Substitutions in a minibinder against a 4'-phosphopantetheinyl transferase

A phenylalanine on a target loop was the landmark of this site, with aromatic and aliphatic side chains of the binder gathered around it. The target was a 4'-phosphopantetheinyl transferase superfamily protein from Eubacteriales, and the binder was a 71-residue miniprotein. All structures were computed, and every change in binding reflects a prediction model's assessment of the interface, not a measurement.

Target sequence: MRVFIMSADDVKEKHIDICKKYFPHRYEKSLSFHSENDAKLCIAASYLIYTFAKAEEKDIYFLRNNKPYIKNSPVFFNVSHSKKYAVIAVAPSEVGVDIEKAEEKNLVCARRVFLENERKWINNETSKFSVLWTLKESVMKALGEGFALAPKDFDVMPFLDNKSITVGDTELWAYTAVYDGYSVSLCLSNEPKNKFEGIEIVRIK

Starting binder: MLSRRELARAIRRFLASPAWRSARDAEEATERLLAELGLSLDGGYYHDIFKRLRREMEDGDVDPDDLFDYF

Computed backbone of the complex, before any changes:
Amino acid sequence: MRVFIMSADDVKEKHIDICKKYFPHRYEKSLSFHSENDAKLCIAASYLIYTFAKAEEKDIYFLRNNKPYIKNSPVFFNVSHSKKYAVIAVAPSEVGVDIEKAEEKNLVCARRVFLENERKWINNETSKFSVLWTLKESVMKALGEGFALAPKDFDVMPFLDNKSITVGDTELWAYTAVYDGYSVSLCLSNEPKNKFEGIEIVRIK
Amino acid sequence: MLSRRELARAIRRFLASPAWRSARDAEEATERLLAELGLSLDGGYYHDIFKRLRREMEDGDVDPDDLFDYF
Repeated sequence: MRVFIMSADDVKEKHIDICKKYFPHRYEKSLSFHSENDAKLCIAASYLIYTFAKAEEKDIYFLRNNKPYIKNSPVFFNVSHSKKYAVIAVAPSEVGVDIEKAEEKNLVCARRVFLENERKWINNETSKFSVLWTLKESVMKALGEGFALAPKDFDVMPFLDNKSITVGDTELWAYTAVYDGYSVSLCLSNEPKNKFEGIEIVRIK
Repeated sequence: MLSRRELARAIRRFLASPAWRSARDAEEATERLLAELGLSLDGGYYHDIFKRLRREMEDGDVDPDDLFDYF
């Protein structure tokens, strides 16, 4: 199972040219950011979609929760960005991906988003917090139900033992890897053939 | 139930308000916005709002339309 990652620092003219040609509205959006880093992440995400989801902006449509899909394609994808990285995952069915830098200041929200058993496992450790946070986000993004699903409505601890969970009528599998102090979680709606191998983070330049 | 776009607009208005400027941290800011919207602290909205407001306090200049990492 692969997640492709690109740093804003690696955005070059070739990535900008692809964004401008195949994602013209996202290119114009990138020019509107005050932050150069955010502009580069917009370009990076567009490049990742072009390269790995094999789609252009004109092929993308949105459902009611603003989750993007590709017209007339068997490919599902999901993107995320945090600080200097953008990521993409692709799958033959609904997929969610989330990336977050492990940061101590996020611990304050633990009681609002995690079940008691989840908080006990986190034990106020920043890295463990970001693992469970990205697992929660990846599940919610895979399902695309917007705000109808609360993070306390499901337990992500089974994923740490390579077990699936069921949310509503949907069985899900999720995995986490750490990359450069970031947690990256991938949630799949189909059982992966290599479920015990975890995810591979592949850096794109 | 608010759509992600309606929530983005609500956040934009909140960031221009005294309630935002006087909040001490992202947790307090999140609680204030949820109270203004009449929304539960333990519902699905807390997670996305906290993530967005925390980024705003730390980095500023966050695109409101990118709040939820879909695109």

That phenylalanine, target Phe147, met the binder's N-terminal region and fourth helix. Each mutant was built on and compared with the template, the best design up to that point. Substituted residues always belong to the binder, and their contact partners to the target.

1. The first mutant had isoleucine in place of Leu2, which grazed Phe147, and aspartate in place of Phe71, which lay against Arg26, Ile49, Ile60, Phe62 and Pro68. The pair was expected to enhance affinity and was carried forward. Ile2 still grazed Phe147, whereas Asp71 moved to Val79 and Ser80 and hydrogen-bonded to His81. Binder Tyr70 occupied the vacated patch, so the tail may have gained a polar anchor while keeping that hydrophobic surface covered.

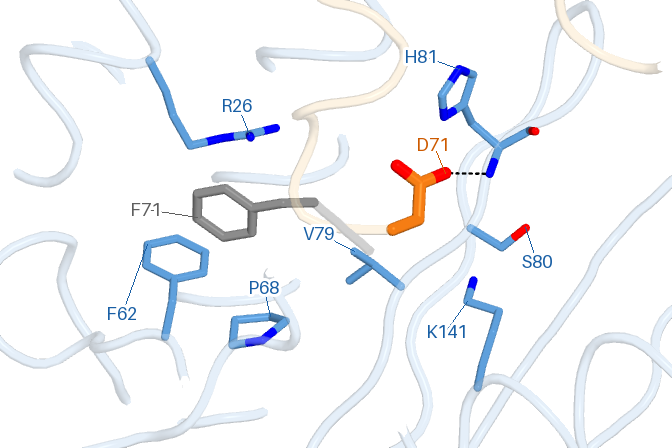
Aspartate (orange) in place of Phe71 (gray), with target residues in blue, including Phe62, Val79, Ser80 and His81. These views use one predicted model apiece and draw its polar contacts as dashes; the text counts only contacts that most of the models share.

2. Proline was put in place of Asp63, which touched Phe33 and hydrogen-bonded to the His34 backbone, and alanine in place of Asp65, which brushed Lys29. Predicted affinity hardly moved, and the template was kept. Pro63 only skimmed Phe33 and Asp38, and Ala65 had no lasting partner. Relief of the repulsion between Asp63 and target Asp38 may have offset the lost hydrogen bond.

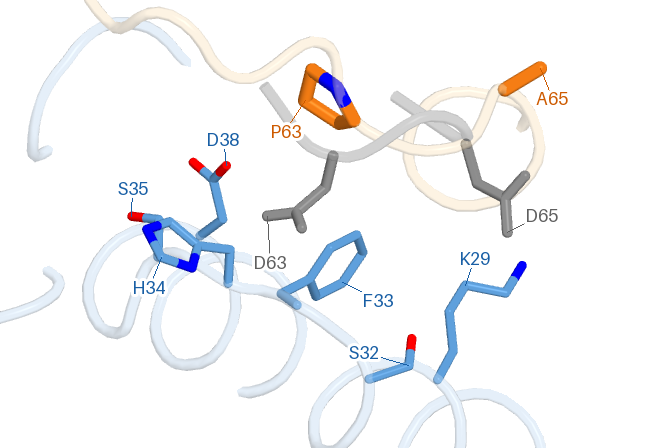
Proline and alanine in place of Asp63 and Asp65, near target Lys29, Phe33, His34 and Asp38.

3. This mutant combined phenylalanine in place of Tyr45, which rested on Phe147, with asparagine in place of Asp69, which formed salt bridges with Arg26 and Lys29. It was expected to reduce affinity and was set aside. Phe45 stayed on Phe147, but Asn69 made only glancing contact with Arg26. Losing a negative charge beside these basic residues seemed the likelier cause.

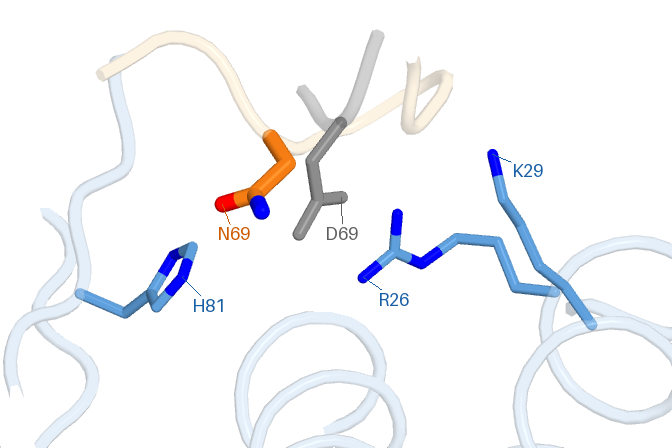
Asparagine in place of Asp69, with target Arg26, Lys29 and His81.

4. Tryptophan was introduced in place of Asp42, which paired with Arg112 and Lys152, and methionine in place of Tyr46, which contacted Cys109, Arg112 and Val113. A large reduction in affinity was expected, so the template stood. The binder could no longer be placed reliably. Lost charge pairing, lost aromatic packing or both could have been responsible.

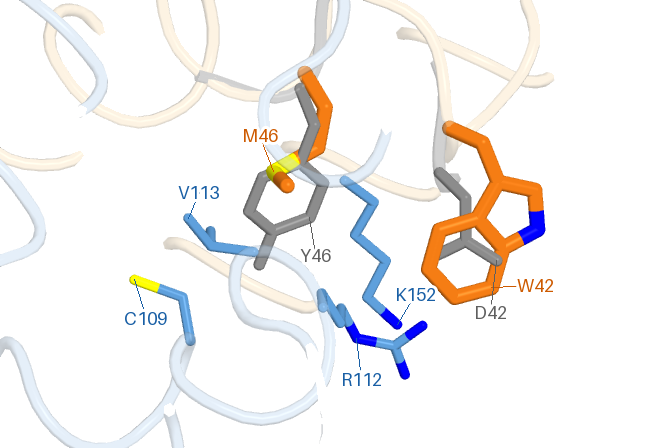
Tryptophan and methionine in place of Asp42 and Tyr46, with target Cys109, Arg112, Val113 and Lys152.

5. The only substitution was tyrosine in place of Gly43, a loop residue in faint contact with Ala150 and Pro151. It was expected to reduce affinity and was not kept. The binding mode became uncertain. The turn leading into helix 4 may have needed glycine's small size or backbone freedom.

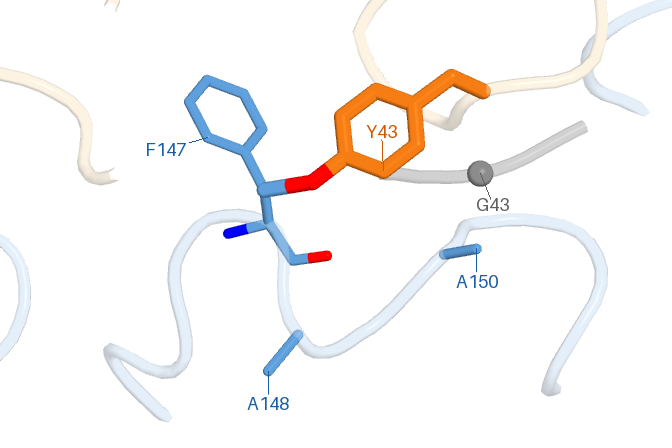
Tyrosine in place of Gly43, near target Phe147, Ala148 and Ala150.

6. Aspartate in place of Glu27, which leaned on Val108, accompanied leucine in place of Asp42, the partner of Arg112 and Lys152. Together they were expected to reduce affinity sharply, and neither was retained. No dependable arrangement of the complex emerged. Leucine cannot pair with basic side chains, a plausible cause, although shortening residue 27 may also have mattered.

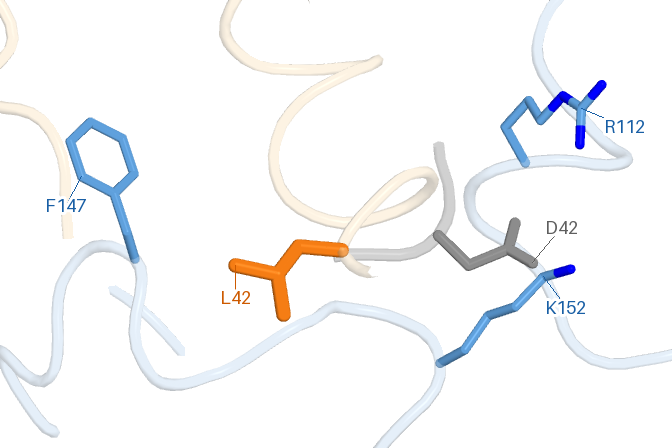
Leucine in place of Asp42, with the mutant laid onto the template's pose beside target Arg112, Phe147 and Lys152.

7. Glutamine in place of Asp42 was tested alone, again at the salt bridges to Arg112 and Lys152. Expected affinity fell steeply, leaving the template unchanged. The binder's position was too uncertain to assign contacts. Because glutamine is polar but neutral, the result suggested that this position needed a negative charge.

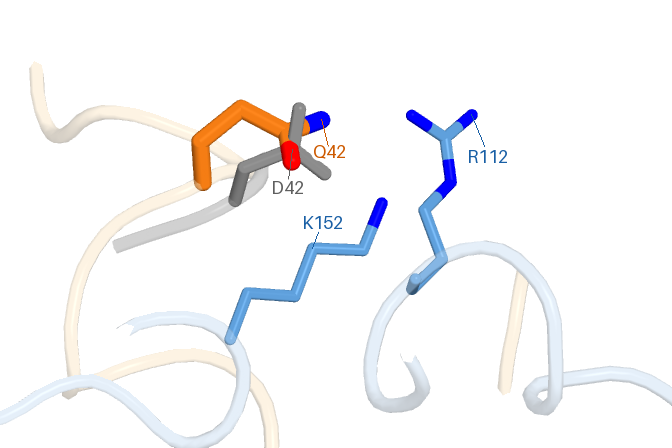
Glutamine in place of Asp42, with target Arg112 and Lys152.

8. Phenylalanine in place of Tyr45, on Phe147, was paired with glutamate in place of Asp61, which touched His34. The mutant was expected to leave affinity about the same and was not adopted. Phe45 held its contact, while Glu61 scarcely reached His34. The hydroxyl of Tyr45 appeared dispensable, which pointed further toward Asp69 as the source of the loss in mutant 3.

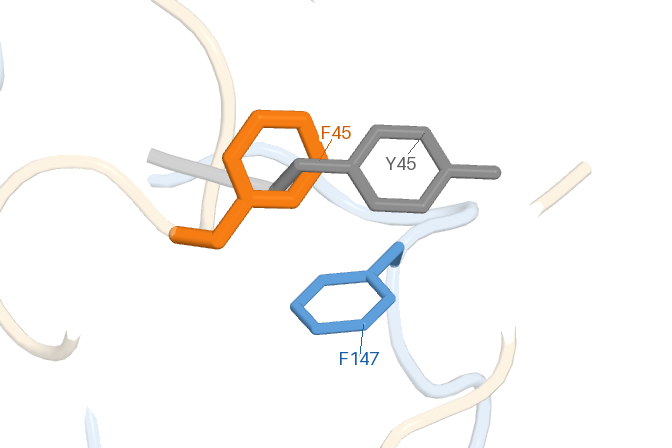
Phenylalanine in place of Tyr45, beside target Phe147.

9. Glycine was put in place of Tyr70, whose ring covered Arg26, Ile49, Ile60, Phe62 and Pro68. Reduced affinity was expected, and the tyrosine stayed. The complex was not modelled with confidence. Removing the ring probably left the largely hydrophobic patch bare and made the tail more flexible.

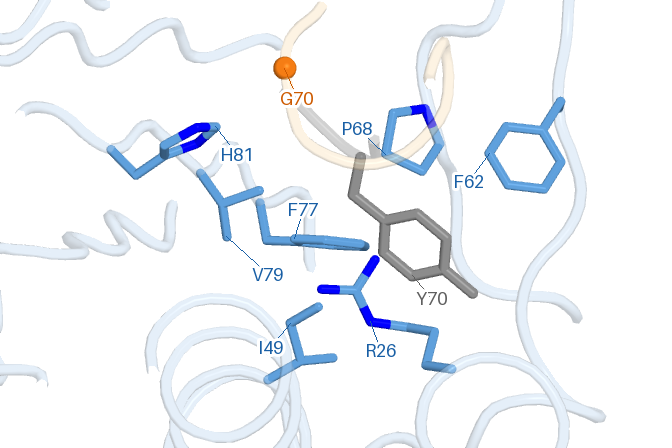
Glycine in place of Tyr70, with the mutant laid onto the template's pose near target Arg26, Ile49, Phe62 and Pro68.

10. This mutant carried glutamate in place of Tyr45, the neighbor of Phe147. No appreciable change in affinity was expected, and the template remained. Glu45 also lay against Phe147, presumably through its methylene groups, so an aromatic ring did not seem necessary here.

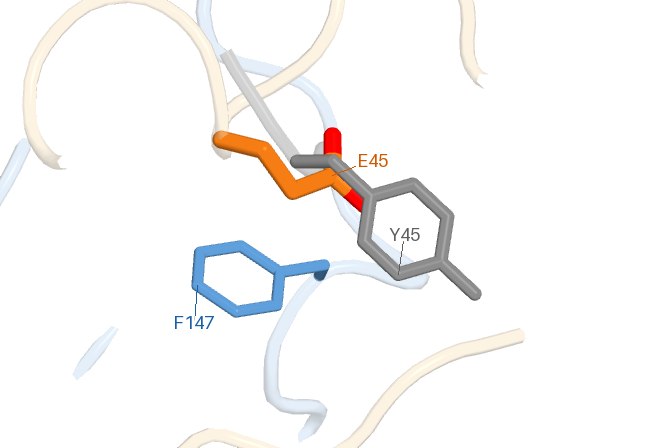
Glutamate in place of Tyr45, beside target Phe147.

11. Phenylalanine was introduced in place of His47, a helix 4 residue that hydrogen-bonded to Trp133 and Glu137 and touched Met140. This substitution was expected to enhance affinity greatly, and the mutant became the template. Phe47 nestled among Glu100, Asn106, Cys109, Phe129 and Trp133. A larger, nonpolar ring apparently suited this partly aromatic pocket well enough to outweigh the lost hydrogen bonds.

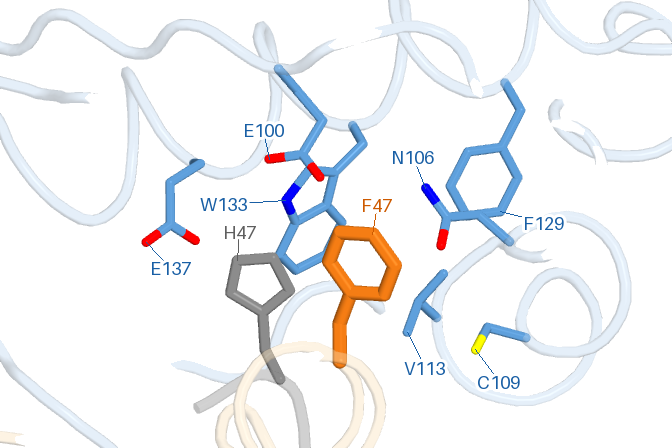
Phenylalanine in place of His47, among target Asn106, Cys109, Phe129, Trp133 and Glu137.

12. Phenylalanine in place of Tyr45, on Phe147, was combined with glycine in place of Tyr70, on the patch around Ile49 and Phe62. The combination was expected to reduce affinity and was dropped. Phe45 kept its partner, but Gly70 made no persistent contact. Binder Phe68 shifted from Asp38 and His81 to Arg26 and Phe62, seemingly an incomplete replacement for the tyrosine, in line with mutant 9.

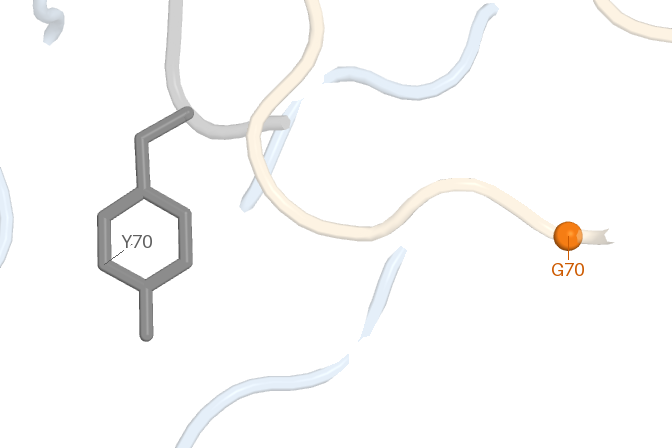
Glycine in place of Tyr70, with the template laid onto the mutant's pose and no target residue near enough to draw.

13. Valine went in place of Ser3, which grazed Phe147, and leucine in place of Gly44, which lightly touched Phe147, Leu149, Ala150 and Pro151. Predicted affinity declined, and neither was kept. Val3 had no stable partner, Leu44 made only marginal contacts, and binder Met1, Leu7 and Tyr45 lost their packing against Phe147. Bulk at position 44 may have pushed that target loop away, though this was not tested alone.

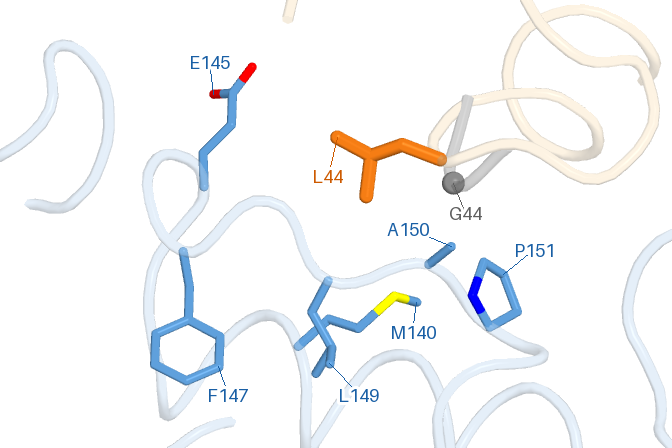
Leucine in place of Gly44, near target Met140, Phe147, Leu149, Ala150 and Pro151.

14. The next mutant had alanine in place of Phe47, in the Trp133 pocket, and isoleucine in place of Tyr70, on the Phe62 patch. It was expected to reduce affinity severely and was discarded. No trustworthy binding mode was obtained. Both sites probably favored large rings, but their shares of the loss could not be separated.

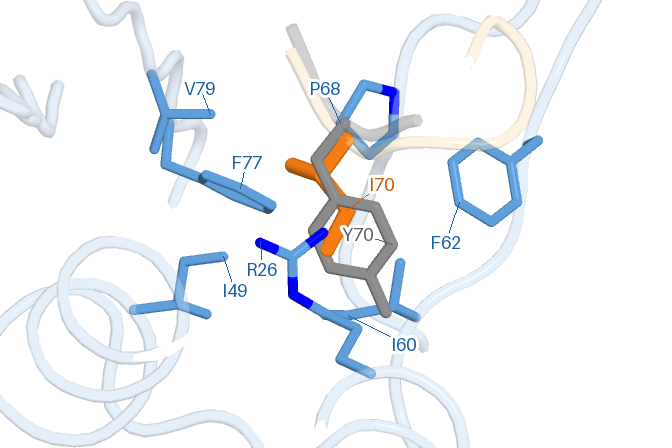
Isoleucine in place of Tyr70, with target Arg26, Ile49, Ile60, Phe62 and Pro68.

15. Asparagine in place of Glu31, which formed salt bridges with Arg111 and Arg112, came with tyrosine in place of Leu67, which contacted Phe33 and Asp38. A reduction in affinity was expected, so the template was retained. Tyr67 kept those contacts and added a hydrogen bond to Asp38, while Asn31 merely brushed Arg112. The lost charge pairing may have outweighed the new bond.

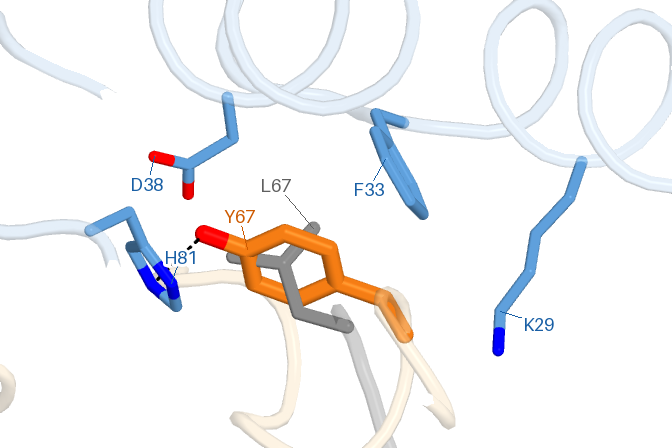
Tyrosine in place of Leu67, with target Lys29, Phe33, Asp38 and His81.

16. Tryptophan was put in place of Asp42, between Arg112 and Lys152, and isoleucine in place of Lys51, which paired with Glu100. These substitutions were expected to reduce affinity and were not carried forward. Trp42 lay along Arg111, Arg112 and Lys152, and Ile51 hardly reached Asn106. Binder Glu27 and Glu31 also lost their salt bridges to Arg111, suggesting that added packing did not make up for lost ion pairs.

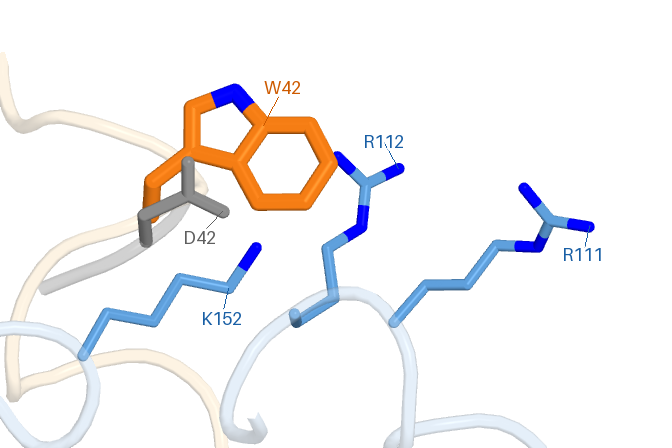
Tryptophan in place of Asp42, with target Arg111, Arg112 and Lys152.

17. Threonine in place of Ser3, at the edge of Phe147, was combined with glutamate in place of Asp42, the partner of Arg112 and Lys152. Enhanced affinity was expected, and both entered the template. Thr3 remained peripheral. Glu42 lay against Arg112 and Lys152 but formed a salt bridge only with the lysine. Its longer chain may have added packing while preserving the charge, although neither substitution was isolated.

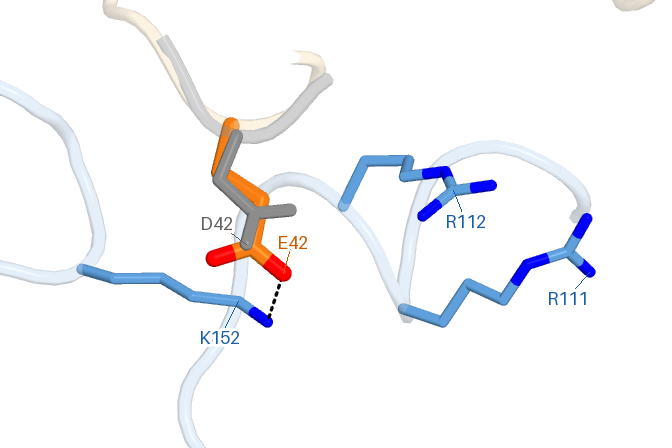
Glutamate in place of Asp42, with target Arg111, Arg112 and Lys152.

18. Phenylalanine was placed at two positions: in place of Tyr45, on Phe147, and in place of Arg54, which paired with Glu103, hydrogen-bonded to Asn106 and touched Lys105. The mutant was expected to reduce affinity greatly and was not kept. Phe45 stayed on Phe147, Phe54 touched only Lys105, and binder Glu58 lost its salt bridge to that lysine. Since Phe45 was tolerated in mutant 8, the arginine's lost polar contacts were the likelier cause.

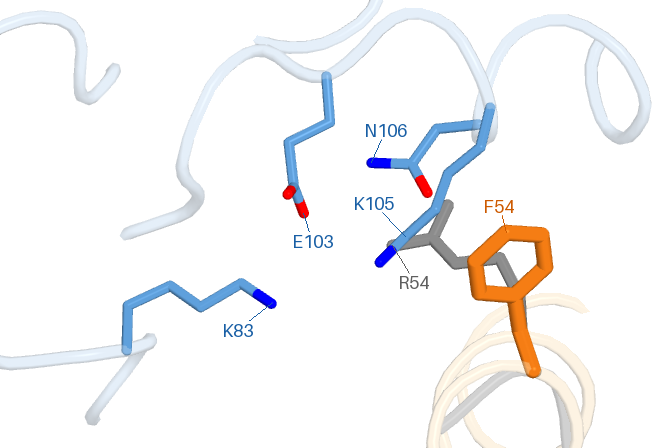
Phenylalanine in place of Arg54, with target Lys83, Glu103, Lys105 and Asn106.

The best design overall was mutant 17, with a predicted affinity far above that of the starting binder. Its new residues were Ile2, Thr3, Glu42, Phe47 and Asp71.

Final binder: MITRRELARAIRRFLASPAWRSARDAEEATERLLAELGLSLEGGYYFDIFKRLRREMEDGDVDPDDLFDYD

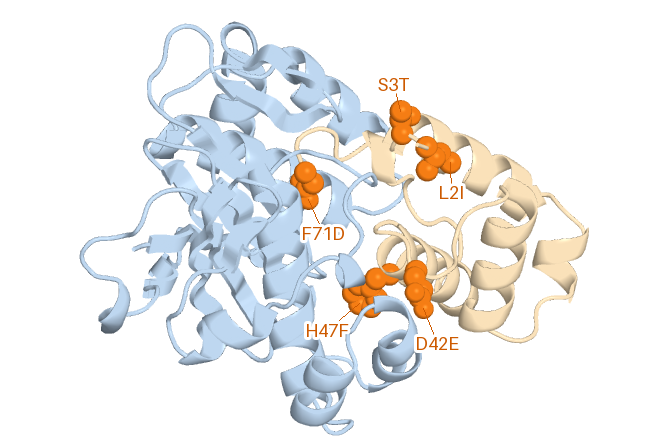
The final complex, with the target in pale blue, the binder in pale orange and the side chains that differ from the start as orange spheres.

The predictions favored a binder with aromatic anchors set among complementary charges. The best-supported anchors were phenylalanine at position 47, in the target pocket of Cys109, Phe129 and Trp133, and tyrosine at 70, on target Ile49, Ile60 and Phe62. Position 42 called for an acidic side chain facing target Arg112 and Lys152. On the less direct evidence of paired substitutions, the predictions also favored acids at 31 and 69 opposite the target's basic patches, aspartate at 71 beside target His81, and basic residues at 51 and 54 opposite target Glu100 and Glu103.

Target Phe147 was an accommodating partner, accepting tyrosine, phenylalanine or glutamate at binder position 45. The changes to avoid, as modelled, were neutralizing those charged positions, removing the anchoring rings, and putting bulky side chains in place of binder Gly43 or, probably, Gly44.